Reading a minibinder interface through its mutants

The starting design is a minibinder of 65 residues, with five strands and a closing helix, modelled against a putative metallo-hydrolase from Clostridium sp., possibly just one domain of it.

Target sequence: MKFIEQRKMAFGKMKRADHFLKEGDEFIFSGKKVEIIETPGHSRGSLSYYVDGLLFSGDVLFQNSVGRTDLPGGNMEELLYSIKEKLMKLPGETRVFPGHGPETTLAMEKAFNGYLR

Starting binder: MKFKYKLIKDDEELKIALVRDDDGQLFLAIKDKKTGVRVLFEIDAPGRPAPAHYLTEEEWDAIVN

Predicted starting complex, target first:
């Protein structure tokens, strides 16, 4: 996945949160609900977002791989539970946009990801 | 701070992008084109709780445009 560089802004790091996210929070954009899915295992605060057939999995699920679990808050059993029991409940044609690397689908990862089988 | 983004969807209703700051923090950016509401969601927050940020038009334009 390629990022286009933007001009520097005097925004700084996100100075303050307007809201702290958890499962069950509702965000609706043009009638499309953003589903917030707590997907711990890589970090305790890992969230995945599902909207309009698109899944933003961050560092939880990658094409043919999964997130690291050797950092603080990491737990492989927990990570695999998040993926298998939460993310894989979404439709198989769901397009997955990881934090790094290429886009994939849930169907492809269910069929071919060695960490999931 | 510099931001990098990748446009994921830009239709009549939504603009959706992945955004990364120069510390490597990943965000999901969504603009509702009907209401003008603009939200930035942290994805890979190392701690909890993960924050969301409502953006002004100026802040949005500096990140996604």
């Amino acid at each position: 996945m390629k990022f286009i560089e933007q001009r520097k802004m005097a925004f700084g790091k996100m100075k303050r949160a307007d809201h702290f996210l958890k499962e069950g929070d509702e965000f609706i954009f043009s009638g499309k609900k953003v589903e917030i899915i707590e997907t711990p295992g890589h970090s305790r605060g890992s969230l995945s977002y599902y909207v309009d057939g698109l899944l933003f999995s961050g560092d939880v699920l990658f094409q043919n791989s999964v997130g690291r679990t050797d950092l603080p808050g990491g737990n492989m059993e927990e990570l695999l539970y998040s993926i298998k029991e939460k993310l894989m409940k979404l439709p198989g044609e769901t397009r997955v946009f990881p934090g790094h690397g290429p886009e994939t689908t849930l169907a492809m990862e269910k069929a071919f990801n060695g960490y999931l089988r | 701070m510099k931001f990098k983004y990748k446009l994921i969807k830009d239709d009549e209703e939504l603009k959706i992008a992945l955004v990364r700051d120069d510390d490597g923090q990943l965000f999901l950016a969504i603009k509702d084109k009907k209401t003008g509401v603009r939200v930035l969601f942290e994805i890979d927050a190392p701690g909890r709780p993960a924050p969301a940020h409502y953006l002004t038009e100026e802040e949005w334009d500096a990140i996604v445009n």

The binder's first three strands lay I8, I16, L18 and L28 against target F56, while L14, I30 and V39 surround target F29. Its fifth strand pairs with the backbone of target D18 and H19. All structures and effects on binding here come from computed assessment of the interface, with nothing measured. Substitutions are always in the binder, and each mutant is compared with the reference, the best design so far.

The first mutant, E13W with F41L, leaves predicted affinity about the same. Tryptophan replaces a salt bridge to target K32 with simple contact. Leucine keeps target L21 and Y49 but no longer reaches F27 and F29, so the phenylalanine ring seems dispensable.

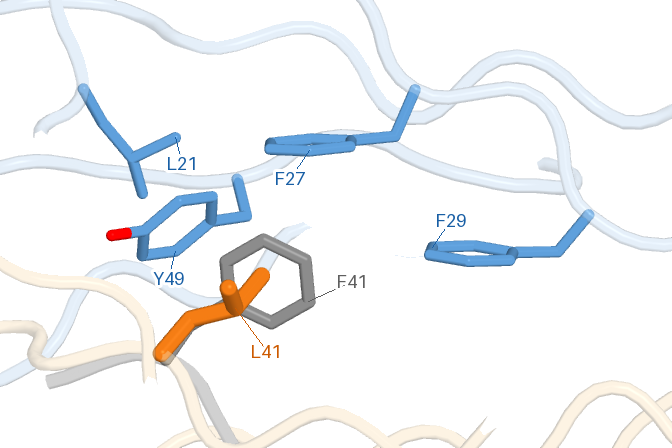
F41L near target L21, F27, F29 and Y49, with the old side chain gray, the new one orange and target residues blue. The close-ups each come from a single predicted structure, whose polar contacts are dashed; the text follows the consensus of the predictions, so the two can differ.

With E13Y, D23L and D32S, computed binding holds steady. The salt bridges to target K32 and K13 both disappear. Serine, small and polar like aspartate, preserves the hydrogen bonds from binder position 32 to target S30 and its backbone.

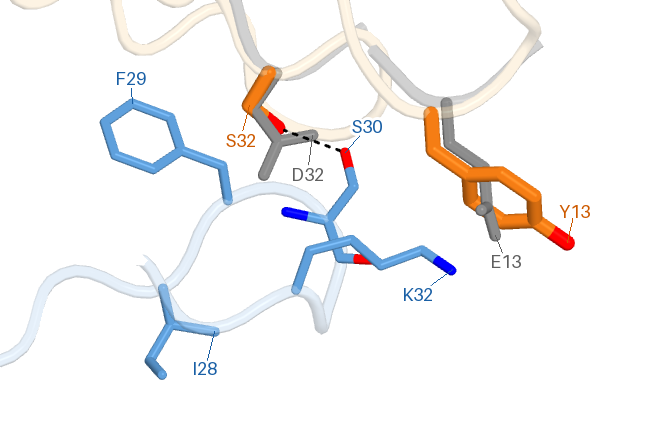
D32S and E13Y beside target I28, F29, S30 and K32.

Y5W, F27L and D44E together make little predicted difference. Binder position 5 loses its backbone pairing with target I4, and position 27 leaves target M14. The longer glutamate hydrogen-bonds to target S43 and S46, perhaps in compensation, though it remains near the like charge of target D59.

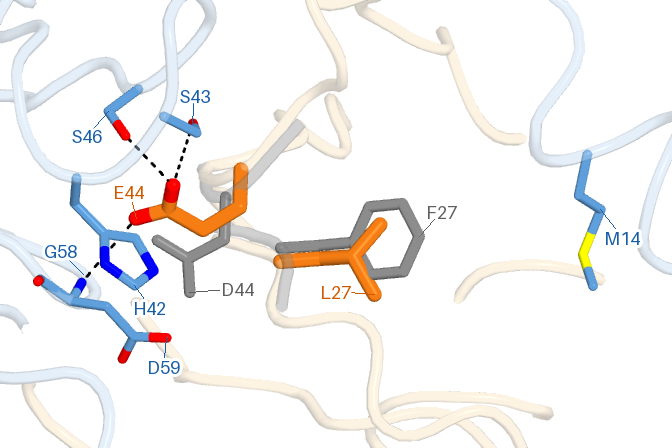
D44E and F27L with target M14, H42, S43, S46, G58 and D59.

Predicted affinity decreases for I30A with D32Q. Alanine still touches target F29 but offers less nonpolar surface, and binder F41 loses that ring. Glutamine retains the bond to the backbone of target S30 while dropping the one to its side chain. Either substitution could be responsible.

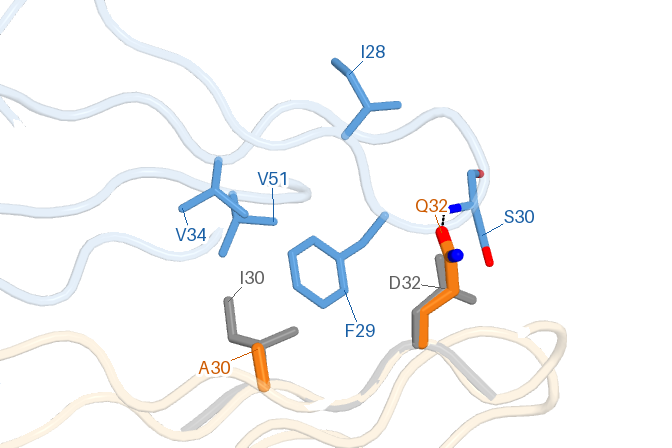
D32Q and I30A among target I28, F29, S30, V34 and V51.

L18G and N65L bring a predicted loss. Glycine removes the side chain that lay against target F3 and F56, probably leaving a gap, and can also destabilize a strand. At the binder's end, a hydrogen bond with target Q6 vanishes.

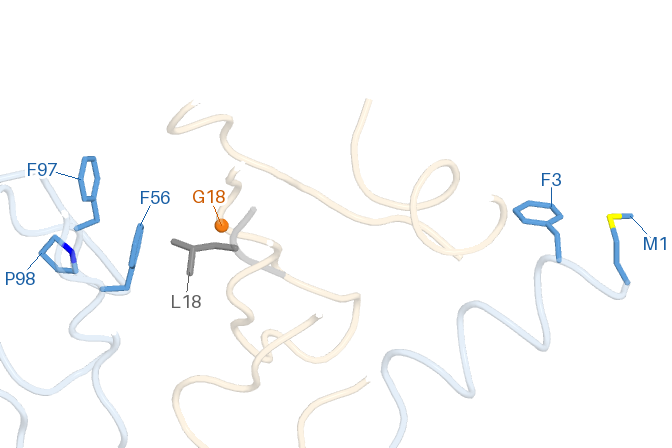
L18G facing target M1, F3, F56, F97 and P98.

For F41M with I43Q, computed binding goes up. Methionine touches target L21 and Y49, as leucine did earlier. Where isoleucine met only target Y49, glutamine adds contact with F56, backbone pairing with L47 and hydrogen bonds to the backbones of both. An amide can donate and accept such bonds, making it the likelier contributor, though it is not tested alone. This mutant becomes the reference.

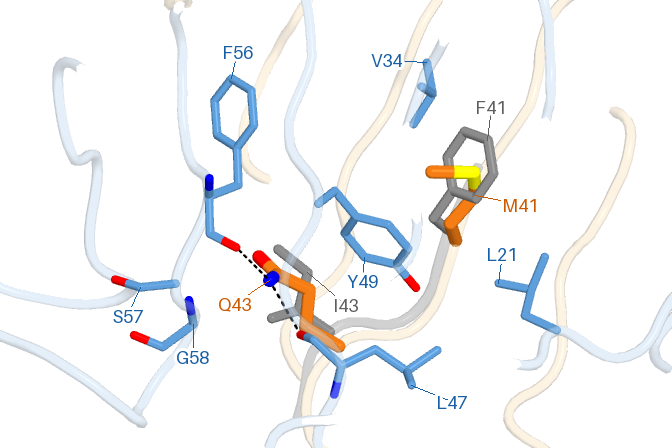
I43Q and F41M with target L21, V34, L47, Y49, F56, S57 and G58.

M1S with L40I has no appreciable effect on predicted affinity. The binder's first residue gives up backbone pairing with target M9, while isoleucine finds target F11. The changes may offset each other, or both may matter little.

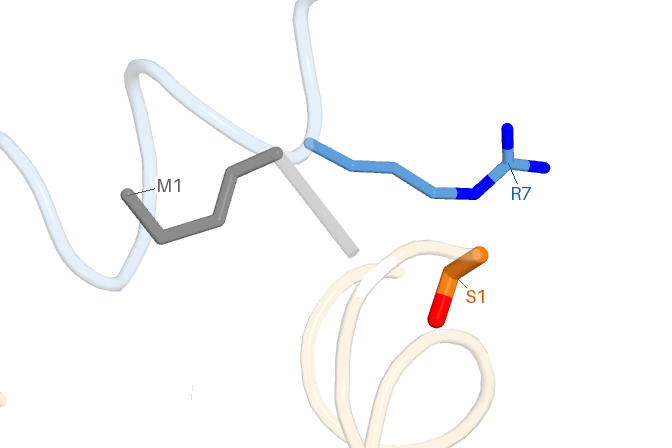
M1S near target R7, with the old binder overlaid on the new pose.

When L14E, L18F and D44E are combined, computed binding goes down. E14 trades nonpolar contact with target F29 for a salt bridge to K32, and E44 bonds to target S43 in place of S46 and D59. The phenylalanine spreads from target F56 to G58 and F97 through G99. The binder shifts, possibly to accommodate this ring.

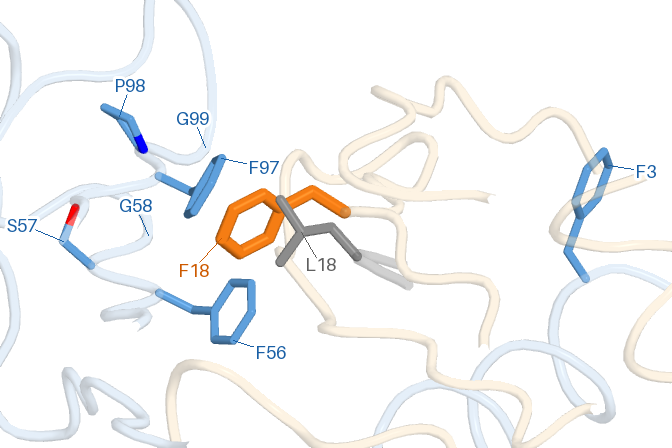
L18F against target F3, F56, S57, G58, F97, P98 and G99.

I8L, D21F and Q43R produce a large predicted loss. Leucine keeps target F56 and F97, and phenylalanine picks up target K8. Arginine still touches target Y49 and F56, but all the hydrogen bonds at binder position 43 are gone and the binder moves. Its long, charged side chain is probably a poor replacement for the amide.

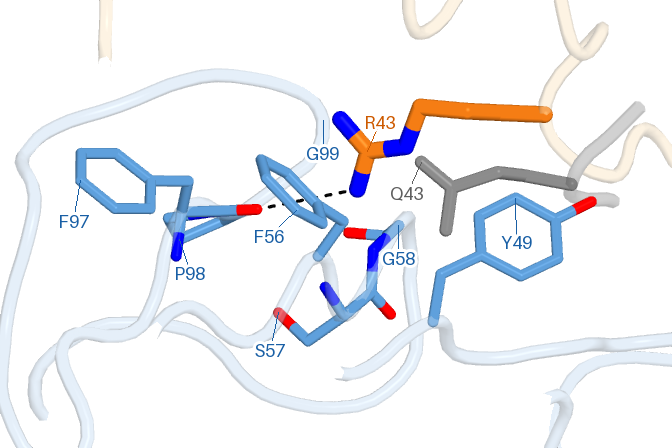
Q43R with target Y49, F56, S57, G58, F97, P98 and G99.

After K6Q and F27I, predicted affinity decreases. Binder position 27 has no lasting contact before or after. Glutamine gives up the lysine's contacts with target M1 and F3, and binder K4, L18 and R20 also leave target F3. That edge loosens, though this need not be the cause.

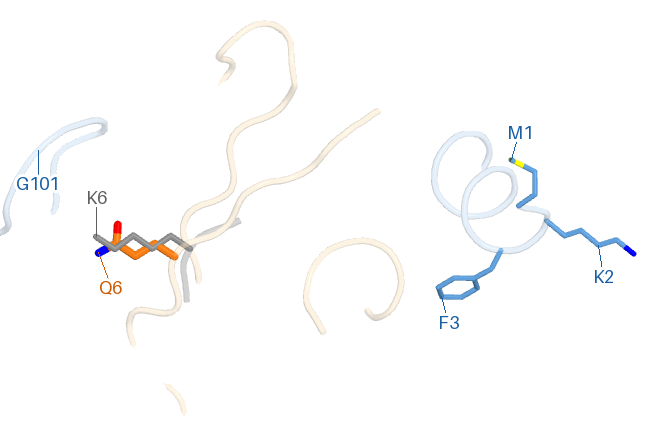
K6Q near target M1, K2, F3 and G101.

E13M with A50G leaves computed binding essentially unchanged. Glycine loses contact with target L47 but maintains backbone pairing with L21. Methionine still lies against target S30 and K32, again suggesting that binder position 13 needs no charge.

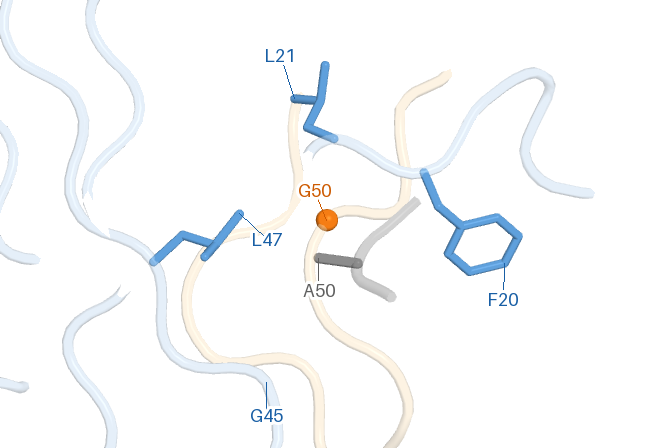
A50G beside target F20, L21, G45 and L47.

P51G, H53Y and I63V yield a predicted gain. Proline rested on target A17, whereas glycine only grazes that stretch. Tyrosine replaces histidine's hydrogen bonds to the target backbone with broader contact along K15, R16 and A17, and valine keeps target F11. A more flexible strand and a larger ring may help the binder settle, but their shares cannot be separated. The binder shifts and K6 leaves target M1 and F3, so those contacts appear nonessential. All three substitutions enter the reference.

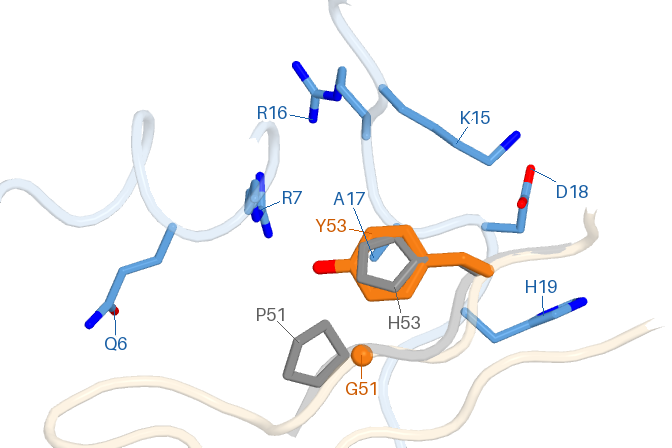
H53Y and P51G with target Q6, R7, K15, R16, A17, D18 and H19.

Computed binding goes down with I8L and G51A. Leucine retains target F56 and F97, although binder L18 comes away from target F56. Alanine adds contact with target F20 but restricts the backbone more than glycine does. Either disturbance could account for the result.

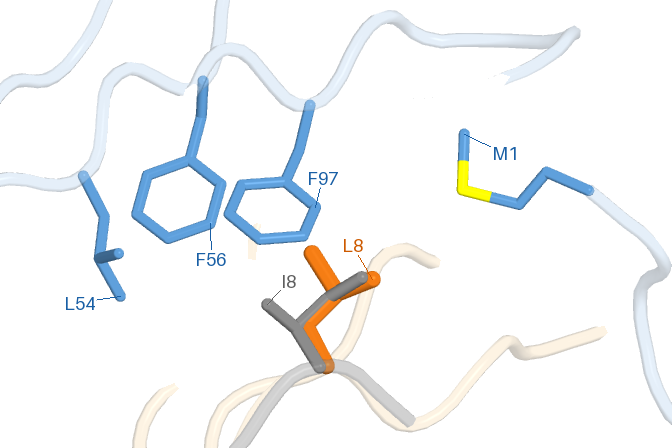
I8L facing target M1, L54, F56 and F97.

Next, E42D with D44Q gives a predicted loss. The backbone hydrogen bond from binder position 42 to target Y49 survives, while position 44 switches its bond from target S43 to H42. These modest changes do not explain the outcome.

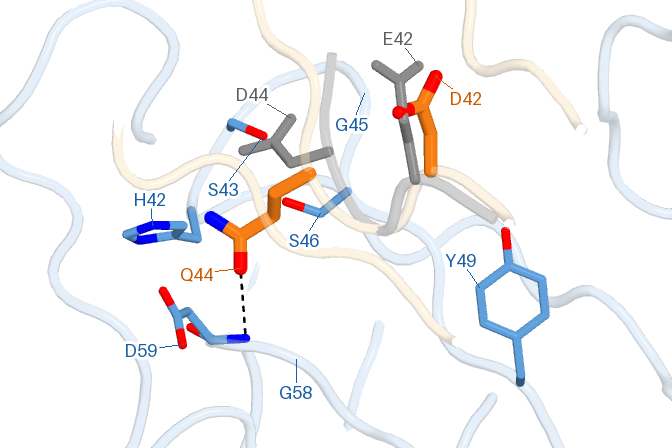
D44Q and E42D with target H42, S43, G45, S46, Y49, G58 and D59.

With A52R and L55N, predicted affinity decreases sharply. Arginine keeps the strand pairing and adds a salt bridge to target D18 and contact with H19 and F27. However, neighboring binder Y54 loses its backbone bond to target D18, and polar asparagine abandons leucine's contact with target F11. Crowding and lost hydrophobic contact are both plausible causes.

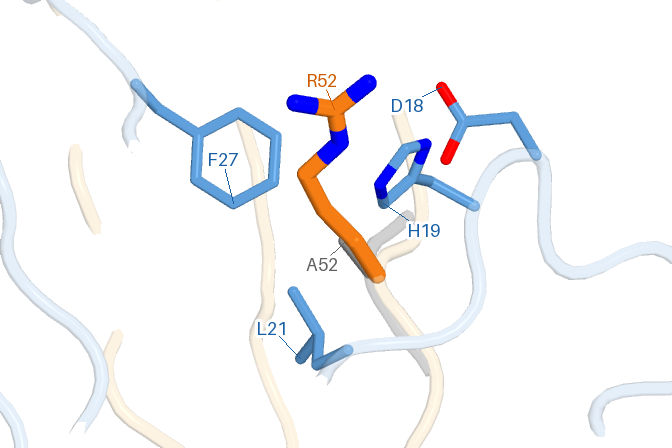
A52R beside target D18, H19, L21 and F27.

D32Y with R48I makes computed binding go down. Binder position 48 hardly meets the target in either form. Tyrosine touches target F29 and S30 but forms neither of aspartate's hydrogen bonds, and binder E13 and L14 lose their hold on the same pair. The ring seems too bulky for this site.

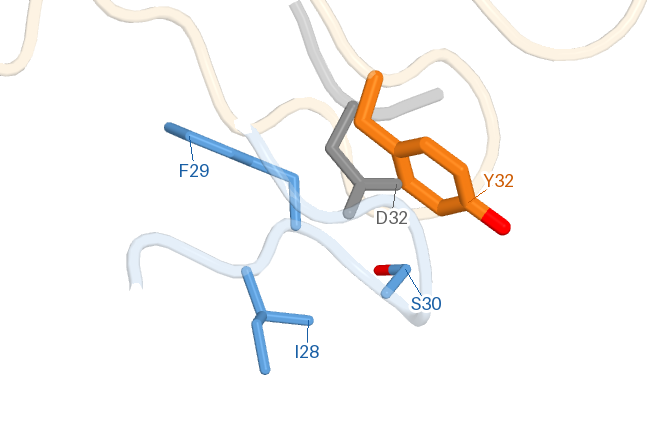
D32Y against target I28, F29 and S30.

Predicted affinity stays level for K34A with E42Q. Binder position 34 only brushes target S30 either way. Position 42 bonds to target Y49 through its backbone, which glutamine supplies just as glutamate does.

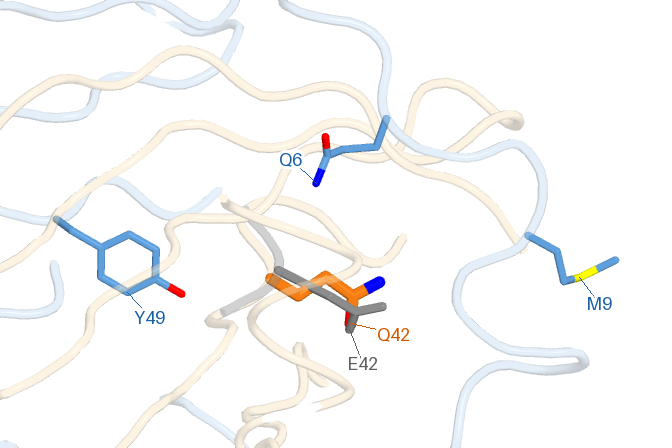
E42Q with target Q6, M9 and Y49.

For K34I, M41Q and G51P, the predicted loss is large. Isoleucine remains at the fringe of target S30. Glutamine puts a polar amide against target L21 and Y49 and loses F27, a likely mismatch where nonpolar side chains are tolerated. Proline touches target F20 but stiffens the binder's fifth strand again.

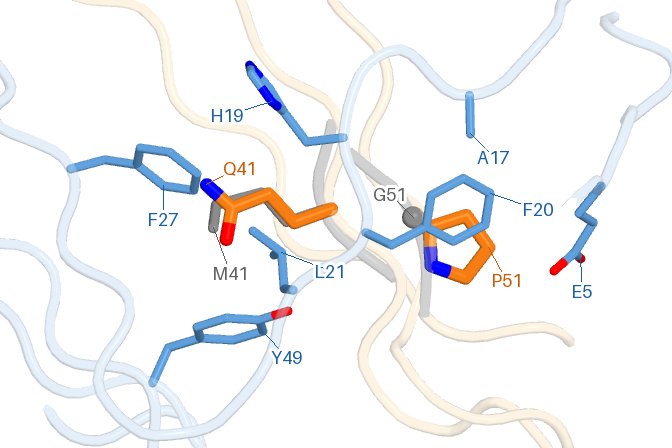
M41Q and G51P with target E5, A17, H19, F20, L21, F27 and Y49.

L18Y and Y53V cause computed binding to go down. The new tyrosine extends beyond target F56, hydrogen-bonding to the backbones of S57, G58 and F97. Valine, however, exchanges the contact along target K15 to A17 for M14, and binder E59 loses its salt bridge to target K15. The losses may outweigh the new bonds, or position 18 may not suit a ring.

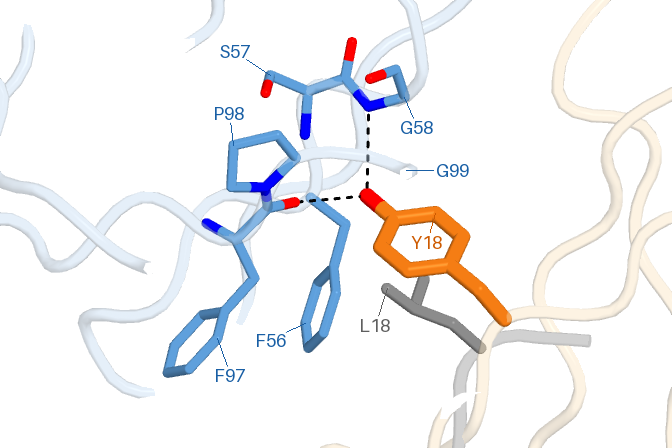
L18Y among target F56, S57, G58, F97, P98 and G99.

The best design overall therefore carries F41M, I43Q, P51G, H53Y and I63V. It shows a large predicted gain over the start, and its interface is modelled with confidence.

Final binder: MKFKYKLIKDDEELKIALVRDDDGQLFLAIKDKKTGVRVLMEQDAPGRPAGAYYLTEEEWDAVVN

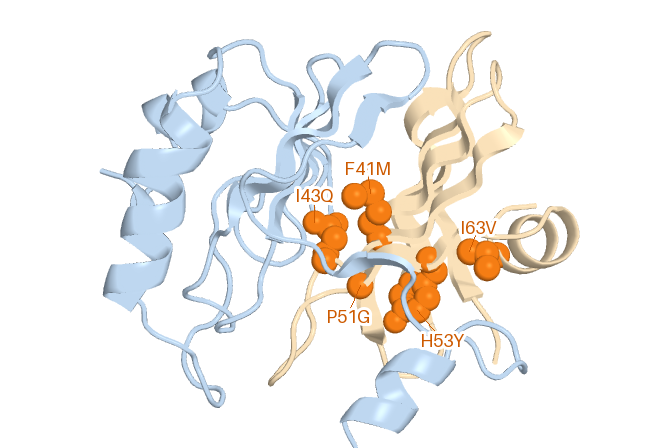
The whole final complex, with the target pale blue, the binder pale orange and side chains that differ from the start as orange spheres.

What does this target want from a binder? The predictions favor nonpolar cover for its aromatic residues, though every substitution was tested alongside others. Binder I8, I16, L18 and L28 cover target F56, and L14, I30 and V39 cover target F29. Binder M41 meets target L21, F27 and Y49, while L55 and V63 meet target F11. Medium-sized hydrophobic side chains suit these sites.

The predictions also favor precise hydrogen bonding: glutamine at binder position 43 for the backbone of target L47 and F56, and aspartate or serine at binder position 32 for target S30. Along target K15 to L21, they favor backbone pairing, with glycine at binder position 51, alanine at 52 and tyrosine at 53. Binder position 13 tolerates varied side chains.

The binder substitutions to avoid, on these predictions, are glycine or a ring at 18, larger side chains at 32, arginine at 43 or 52, and polar residues at 14, 41 or 55. Leucine at 8 and replacements for glycine at 51 also deserve caution. Extra contacts alone do not ensure a predicted gain, especially when existing ones are displaced.